User: The target is an Ecp2 effector protein domain-containing protein from Xylariales.

Target sequence: MKAVSLLAFVSPILAVAVRRESVGGPIPDDDIKVLCGAPPNFPDSDYPALDYSYPIGLLLDGGSRKLHVDAGPANCKQAACNSGGGAGVFVCNDQHNGVDLLLTDIAWFAQRVYDKCKHRLADGTDHVQKGQAFNPDNWNVILTDVGSTCTAST

Starting antibody Fv: VH: QVQLVQSGAEVKKPGASVKVSCKASGYTFTKYSMHWVRQAPGQGLEWMGYIFPNIIFTNYHQNFKDRVTMTRDTSISTAYMELSRLRSDDTAVYYCARTNSPRRRNRAMGPWGQGTTVTVSS VL: DIVMSQSPSSLSASVGDRVTITCKSSQSLSDDDGDENYLAWYQQKPGKSPKLLIYWASTRASGVPDRFSGSGSGTDFTLTISSLQPEDFATYYCQQVGIGFTFGQGTKLEIK

A model of the two together, with the target as the first chain:
Amino acid sequence: MKAVSLLAFVSPILAVAVRRESVGGPIPDDDIKVLCGAPPNFPDSDYPALDYSYPIGLLLDGGSRKLHVDAGPANCKQAACNSGGGAGVFVCNDQHNGVDLLLTDIAWFAQRVYDKCKHRLADGTDHVQKGQAFNPDNWNVILTDVGSTCTAST
Amino acid sequence: QVQLVQSGAEVKKPGASVKVSCKASGYTFTKYSMHWVRQAPGQGLEWMGYIFPNIIFTNYHQNFKDRVTMTRDTSISTAYMELSRLRSDDTAVYYCARTNSPRRRNRAMGPWGQGTTVTVSS
Amino acid sequence: DIVMSQSPSSLSASVGDRVTITCKSSQSLSDDDGDENYLAWYQQKPGKSPKLLIYWASTRASGVPDRFSGSGSGTDFTLTISSLQPEDFATYYCQQVGIGFTFGQGTKLEIK
């Protein structure tokens, strides 16, 4: 009996042919799935929104620079954080191959977590809850506590 | 229609400061970076820095980082550039320019403000 | 900083001519695939603000006439105006936006 599926003819290349000017990052802003309070296996956090200015800004300012993340599943790396730790940005790769991601693409997803998971406290200050944004190519971005040590090379 | 309207011309003495405003309309102010670029008389364009209003992030060119401060007020969609300790060679037209797209990969600049002439003379 | 060099610094041309302006960067402005070229072109007329013509080295900005085209990759880039019009006499700037934001020194295009 032949067990060979003909479904392998689905061309993933067609998605790659989309011109850059029609997509400012990997996908449109409104199509990015964001889960606030996720994932459960990362530290809960609710840092002041200003604590994310530096790490997100470093990624936004990345220009043509890239970050390598080894093959997954669930292989994670700190992408940017404050020099003393605290609020930071993780990237997790769920592909079975390594990826090289533009820092500006990571910033795009980090901004979505920031915007979606930001909330105002009774004292009028803005805070950002831990959150996760998913790229359809099986990698994701997490905003949360990196602990006392920033291991990002940004 | 996207517009960037800058504050009027300034005449300053050496040692003073100048603060130029850039009021944006016709788009979501917080989604786009705002750059500041200057042009001395008869000279080319010189990039000074940018602010990203959403997260209050700034990046300054090394030549200006000790003297420039870029700020914004999101309630009135206005960006500001302040240059301190002015010298005669700071005489220039100062432009604000929005990024072409909210997309982080597209880092080109346009639209531009009309420019603000700053003259520094003793 | 990445150094950006434009050539020529100035040129004279007649209405209807085809004009080519080159821009060279001290480092590659392309990604590994060559699809992302961090290079823009601007036009500036005397007394006016700059205007974006081309981004991503070859993508025409909205409202820019078809006679303007951009090409190149890596370190070498070209702006072409296929048939000069009277309104095209201006100064043209390239800009790298890959690592930082650096303008070329400009190319002044004069009539005749």

Expert: All structures and binding effects here are predicted, not measured.

User: Number each chain sequentially, marking binder residues VH or VL and leaving target residues bare. I claim VH Y50L + VH N59E + VL D35E beats the starting baseline. Agree?

Expert: Disagree; predicted binding is far worse. In CDR-H2, VH Y50 and VH N59 originally hydrogen-bond to D61, while VL D35 grazes R20. The mutant cannot be placed reliably, so disrupted D61 bonding is only a possible cause.

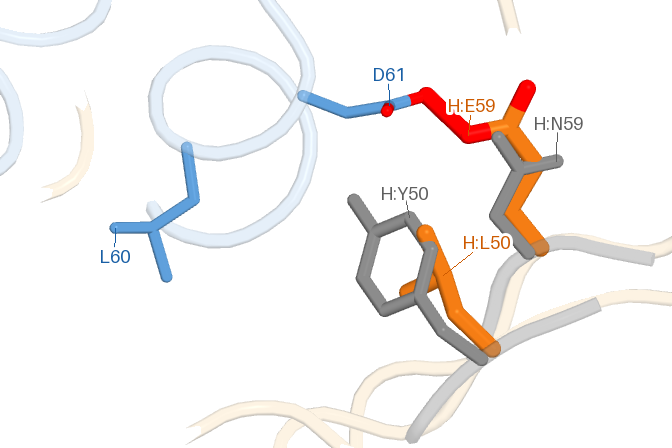
VH Y50L + VH N59E near L60 and D61, with old side chains gray, new ones orange and target residues blue. In every panel, a dashed line is a polar contact in that particular model; a bond that most other predictions lack is treated as absent in the text.

User: Evaluate VH R103D: better, worse or equivalent?

Expert: Predicted equivalent, so the baseline stays. This CDR-H3 arginine bonds to the S22 backbone and lies against V23 and G24. Aspartate meets P26 instead, suggesting those contacts are replaceable.

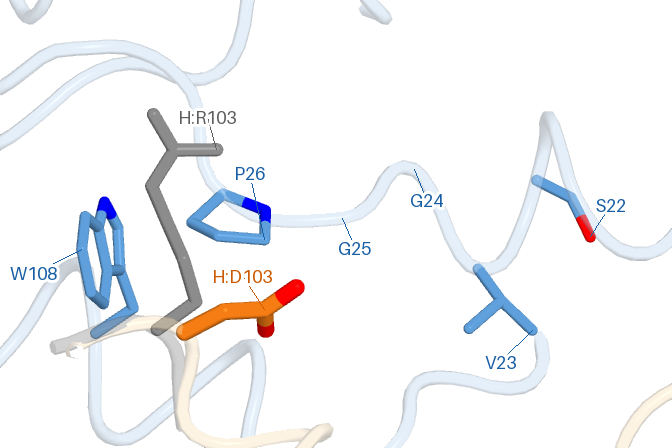
VH R103D beside S22, V23, G24 and P26.

User: Does VH F57Y + VL D31W + VL W56E bind better?

Expert: No, it is predicted to bind worse. VH Y57 adds a hydrogen bond to D61, and VL W31 covers S64 and K66. However, VL E56 gives up tryptophan's R20 contact and VH R104 leaves L60 and W108, losses that may outweigh the additions.

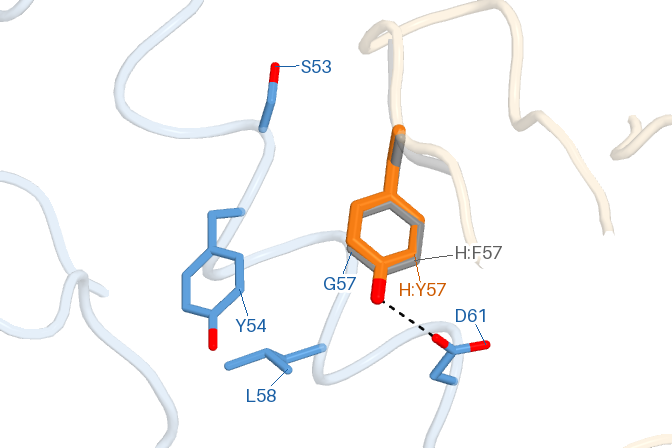
VH F57Y beside G57 and D61.

User: Should VH R105K + VL D31E + VL Y55F keep, gain or lose binding?

Expert: It is expected to lose heavily. VH R105 in CDR-H3 originally rests on L102 and pairs with D105; VL D31 grazes K66, and framework VL Y55 has no stable contact. No dependable pose emerges to show which edit hurts.

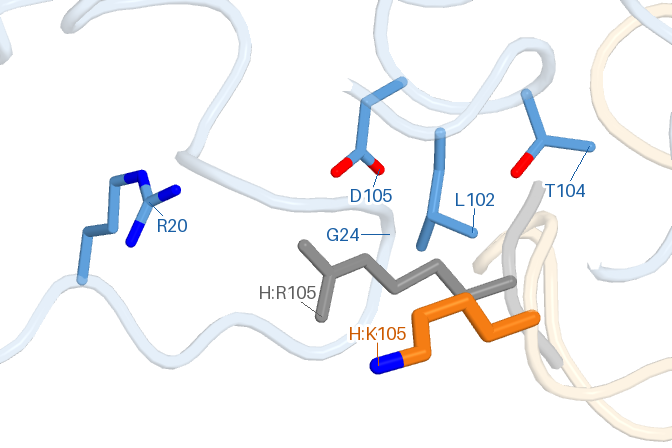
VH R105K near L102 and D105.

User: Identify the impact of VH N54P on binding strength.

Expert: Predicted strength is about unchanged, and the edit is not kept. Proline loses this CDR-H2 asparagine's hydrogen bond to D115 and only brushes Q111 and Y114, so that bond appears dispensable.

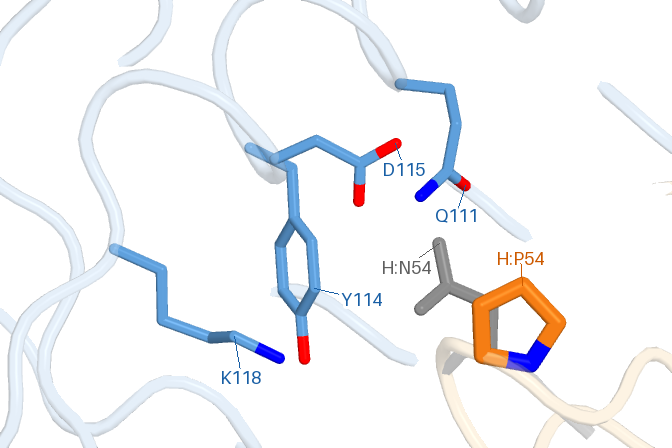
VH N54P near Q111, Y114 and D115.

User: I claim VH N59R + VH R103F + VL Y38T beats the baseline. Agree?

Expert: Disagree; modelled binding is worse. VH R59 replaces a hydrogen bond to D61 with a salt bridge, and VH F103 meets P26 and W108. Meanwhile VL T38 in CDR-L1 loses S64 and VH R104 loses W108. The lost packing may matter more.

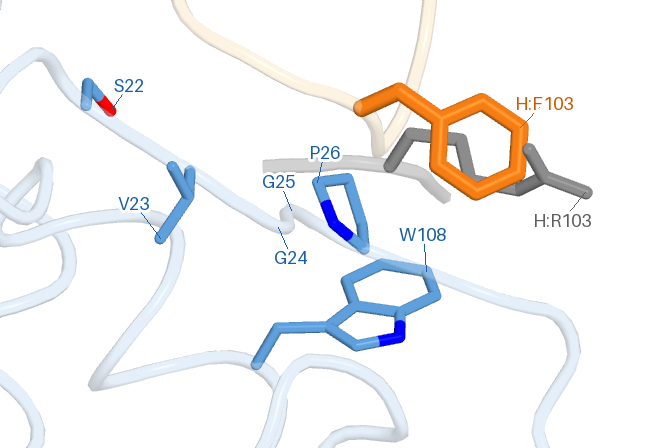
VH R103F near P26 and W108.

User: Evaluate VL E36W: better, worse or equivalent?

Expert: Far worse, by prediction. This CDR-L1 glutamate skims R20 and L102, whereas tryptophan lies against R20. The contacts do not explain the drop, though added bulk or lost negative charge beside arginine might.

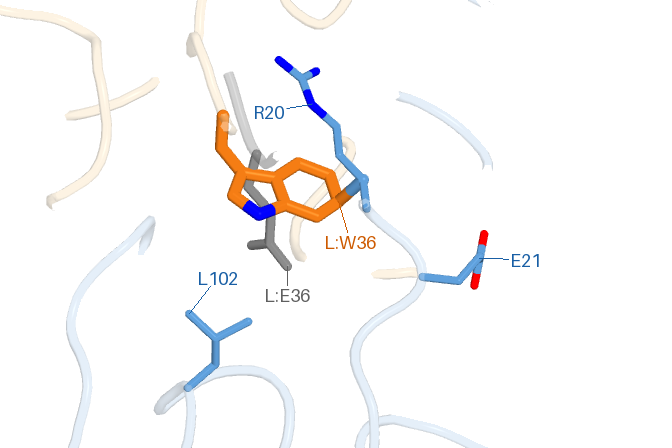
VL E36W near R20, E21 and L102.

User: Does VH F52Y + VH I56L + VH F57I bind better?

Expert: No, predicted binding is far worse. In the baseline's CDR-H2, VH F52 contacts L60 and Q111, VH F57 covers G57 and D61, and VH I56 is peripheral. Disturbed aromatic packing is plausible, but the mutant's placement is too uncertain to tell.

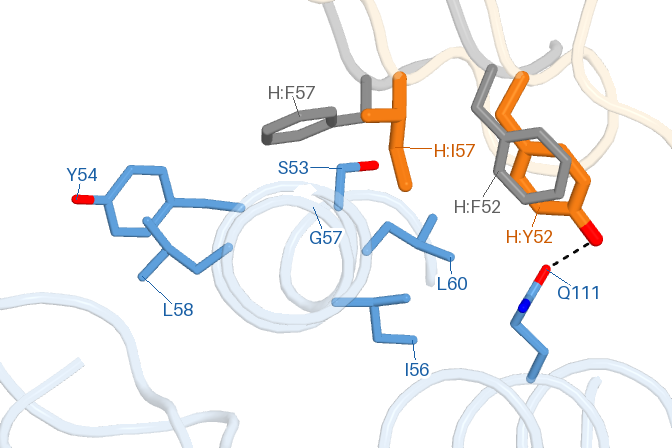
VH F52Y + VH F57I near G57, L60 and Q111.

User: Should VH R103Y + VH R104Y + VL E36D keep, gain or lose binding?

Expert: It is expected to gain greatly and becomes the baseline. VH Y103 trades S22 and V23 for R20, G25 and P26, hydrogen-bonding to G24 and D105. VH Y104 retains arginine's contacts with L60, T104 and W108 and adds A107 and Q111; a ring may suit this largely nonpolar helical patch. VL D36 forms a salt bridge with R20. This mutant cannot separate their contributions.

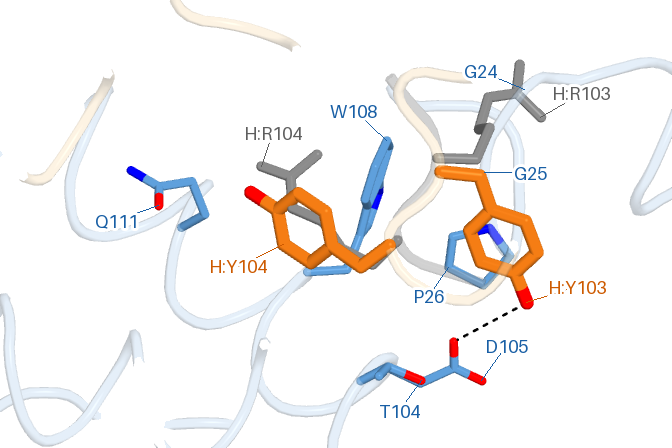
VH R103Y + VH R104Y near P26, D105, W108 and Q111.

User: Identify the impact of VH Y103D.

Expert: Predicted strength increases, making this the baseline. Aspartate keeps only the P26 contact, and VL D36 loses its R20 bridge, but VH R105 regains the D105 salt bridge it had just lost. Tyrosine may have competed for D105.

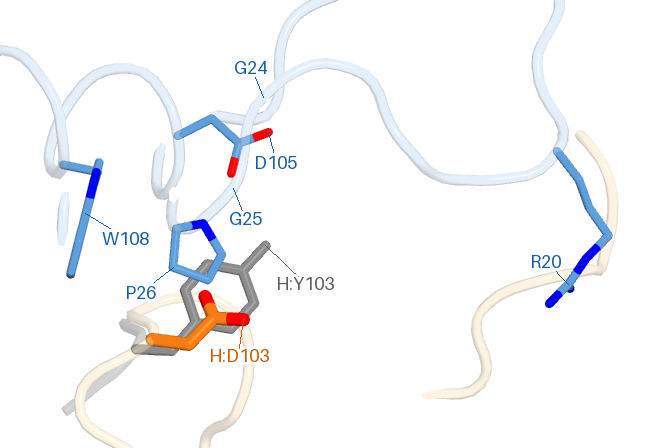
VH Y103D near G24, P26 and D105.

User: I claim VH N59Y + VH D103V + VL Y38H beats the baseline. Agree?

Expert: Disagree; computed binding is far worse. The original residues hydrogen-bond to D61, touch P26, and cover G63 and S64, respectively. Without a trustworthy mutant pose, the cause remains open.

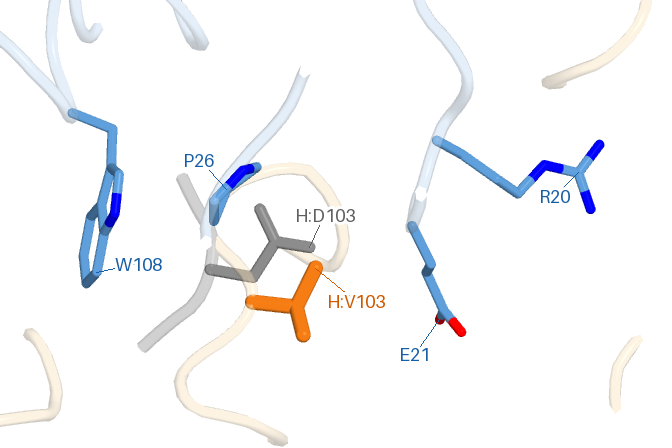
VH D103V near P26 and W108.

User: Evaluate VH I56G + VH F57Y + VL G98D: better, worse or equivalent?

Expert: Predicted better, and it becomes the baseline. VH G56 sheds only faint contacts with L50 and S53. VH Y57 keeps its ring packing, reaches Y54 and hydrogen-bonds to D61. In CDR-L3, VL D98 bonds to both backbone and side chain of S64, where glycine bonded only to backbone. The added bonds may help, though no edit is isolated.

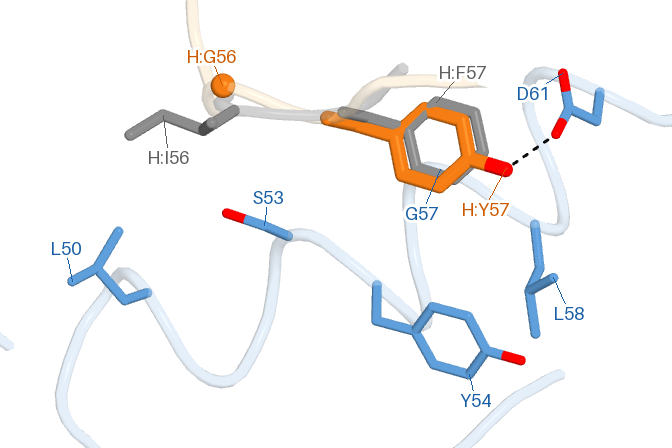
VH I56G + VH F57Y near S53, Y54, G57 and D61.

User: Does VH Y50H + VH I55R + VL T59R bind better?

Expert: No, modelled binding is worse. VH H50 still bonds to D61 but no longer packs against it or L60. VH R55 in CDR-H2 exchanges nonpolar I56 contact for bonds to Q111 and D115, while VL R59 grazes E21. The binder shifts, and the new polar contacts apparently cannot compensate.

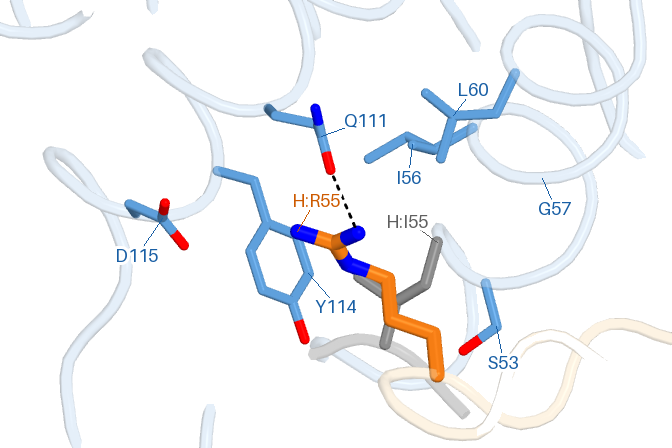
VH I55R near I56, Q111, Y114 and D115.

User: Should VH I55V + VH R105Y + VL D98T keep, gain or lose binding?

Expert: A large loss is expected. VH V55 preserves isoleucine's contacts, but uncharged VH Y105 cannot salt-bridge to D105, and VL T98 releases S64. The pose moves, taking VH Y57 off D61.

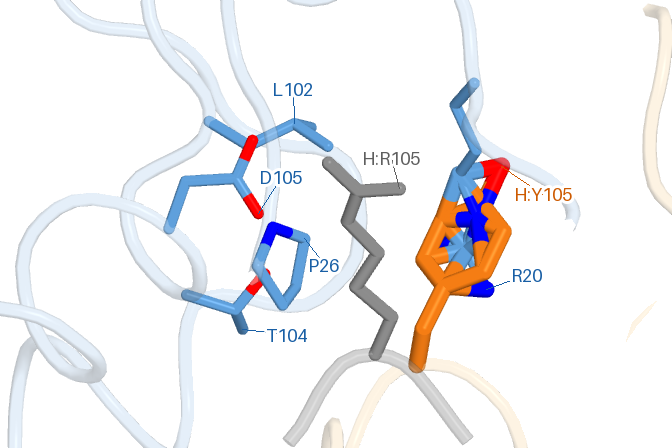
VH R105Y near R20, L102 and D105.

User: Identify the impact of VH I55V + VH R105Y + VL N37G.

Expert: Predicted strength falls sharply. VH Y105 leaves L102 and D105 for G24, G25 and P26, and the shifted VH Y104 loses A107 and Q111. VL position 37 has no stable contact either way. Losing the D105 bridge may explain both VH R105Y mutants, although they also share VH I55V.

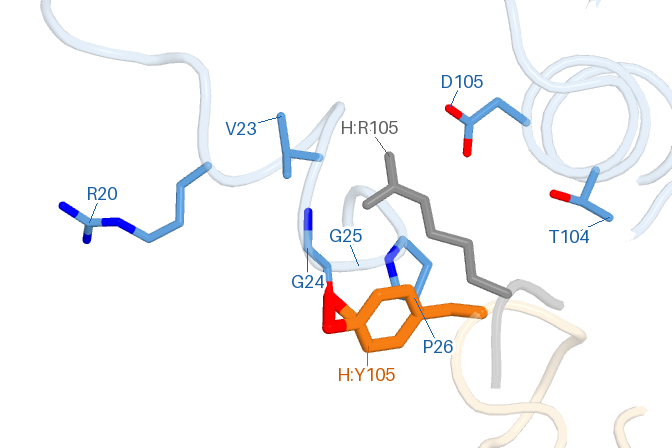
VH R105Y near G24, G25, P26 and D105.

User: I claim VH D103S + VH Y104A + VL D98L beats the baseline. Agree?

Expert: Disagree; predicted binding is far worse. VH S103 moves from P26 to W108, the small VH A104 loses A107, W108 and Q111, and nonpolar VL L98 forfeits the S64 bonds. Lost packing and lost hydrogen bonds could both contribute.

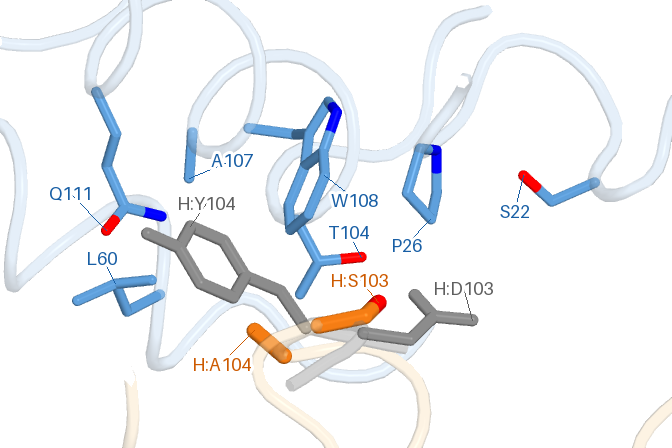
VH D103S + VH Y104A near P26, L60, A107 and W108.

User: Which design ranks highest overall?

Expert: VH I56G + VH F57Y + VH R103D + VH R104Y + VL E36D + VL G98D, which has a confidently modelled interface and far better predicted binding than the start.

Its sequence: VH: QVQLVQSGAEVKKPGASVKVSCKASGYTFTKYSMHWVRQAPGQGLEWMGYIFPNIGYTNYHQNFKDRVTMTRDTSISTAYMELSRLRSDDTAVYYCARTNSPDYRNRAMGPWGQGTTVTVSS VL: DIVMSQSPSSLSASVGDRVTITCKSSQSLSDDDGDDNYLAWYQQKPGKSPKLLIYWASTRASGVPDRFSGSGSGTDFTLTISSLQPEDFATYYCQQVDIGFTFGQGTKLEIK

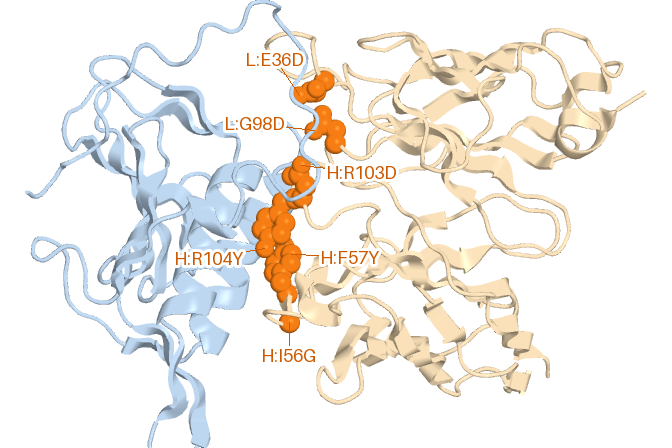
The final complex, with target pale blue, binder pale orange and side chains that differ from the start as orange spheres.

User: What does this target want from a binder?

Expert: The predictions favor aromatic and other nonpolar packing on its helices: VH Y104 against L60, A107, W108 and Q111, VH Y50 and VH F52 against L60, and VH I55 against I56 and Y114. They also favor hydrogen-bond donors around D61 (VH Y50, VH Y57 and VH N59), VH R105 opposite D105, and aspartate over tyrosine at VH 103. At the S64 loop, VL Y38 supplies a ring and VL D98 hydrogen-bond acceptors.

They disfavor tryptophan at VL 36. Mutants that remove the ring at VH 104, replace VH R105, VH Y50 or VH N59, or give up the S64 contacts also fare worse, though that evidence comes from combined edits. Extra contacts alone do not ensure better predicted binding.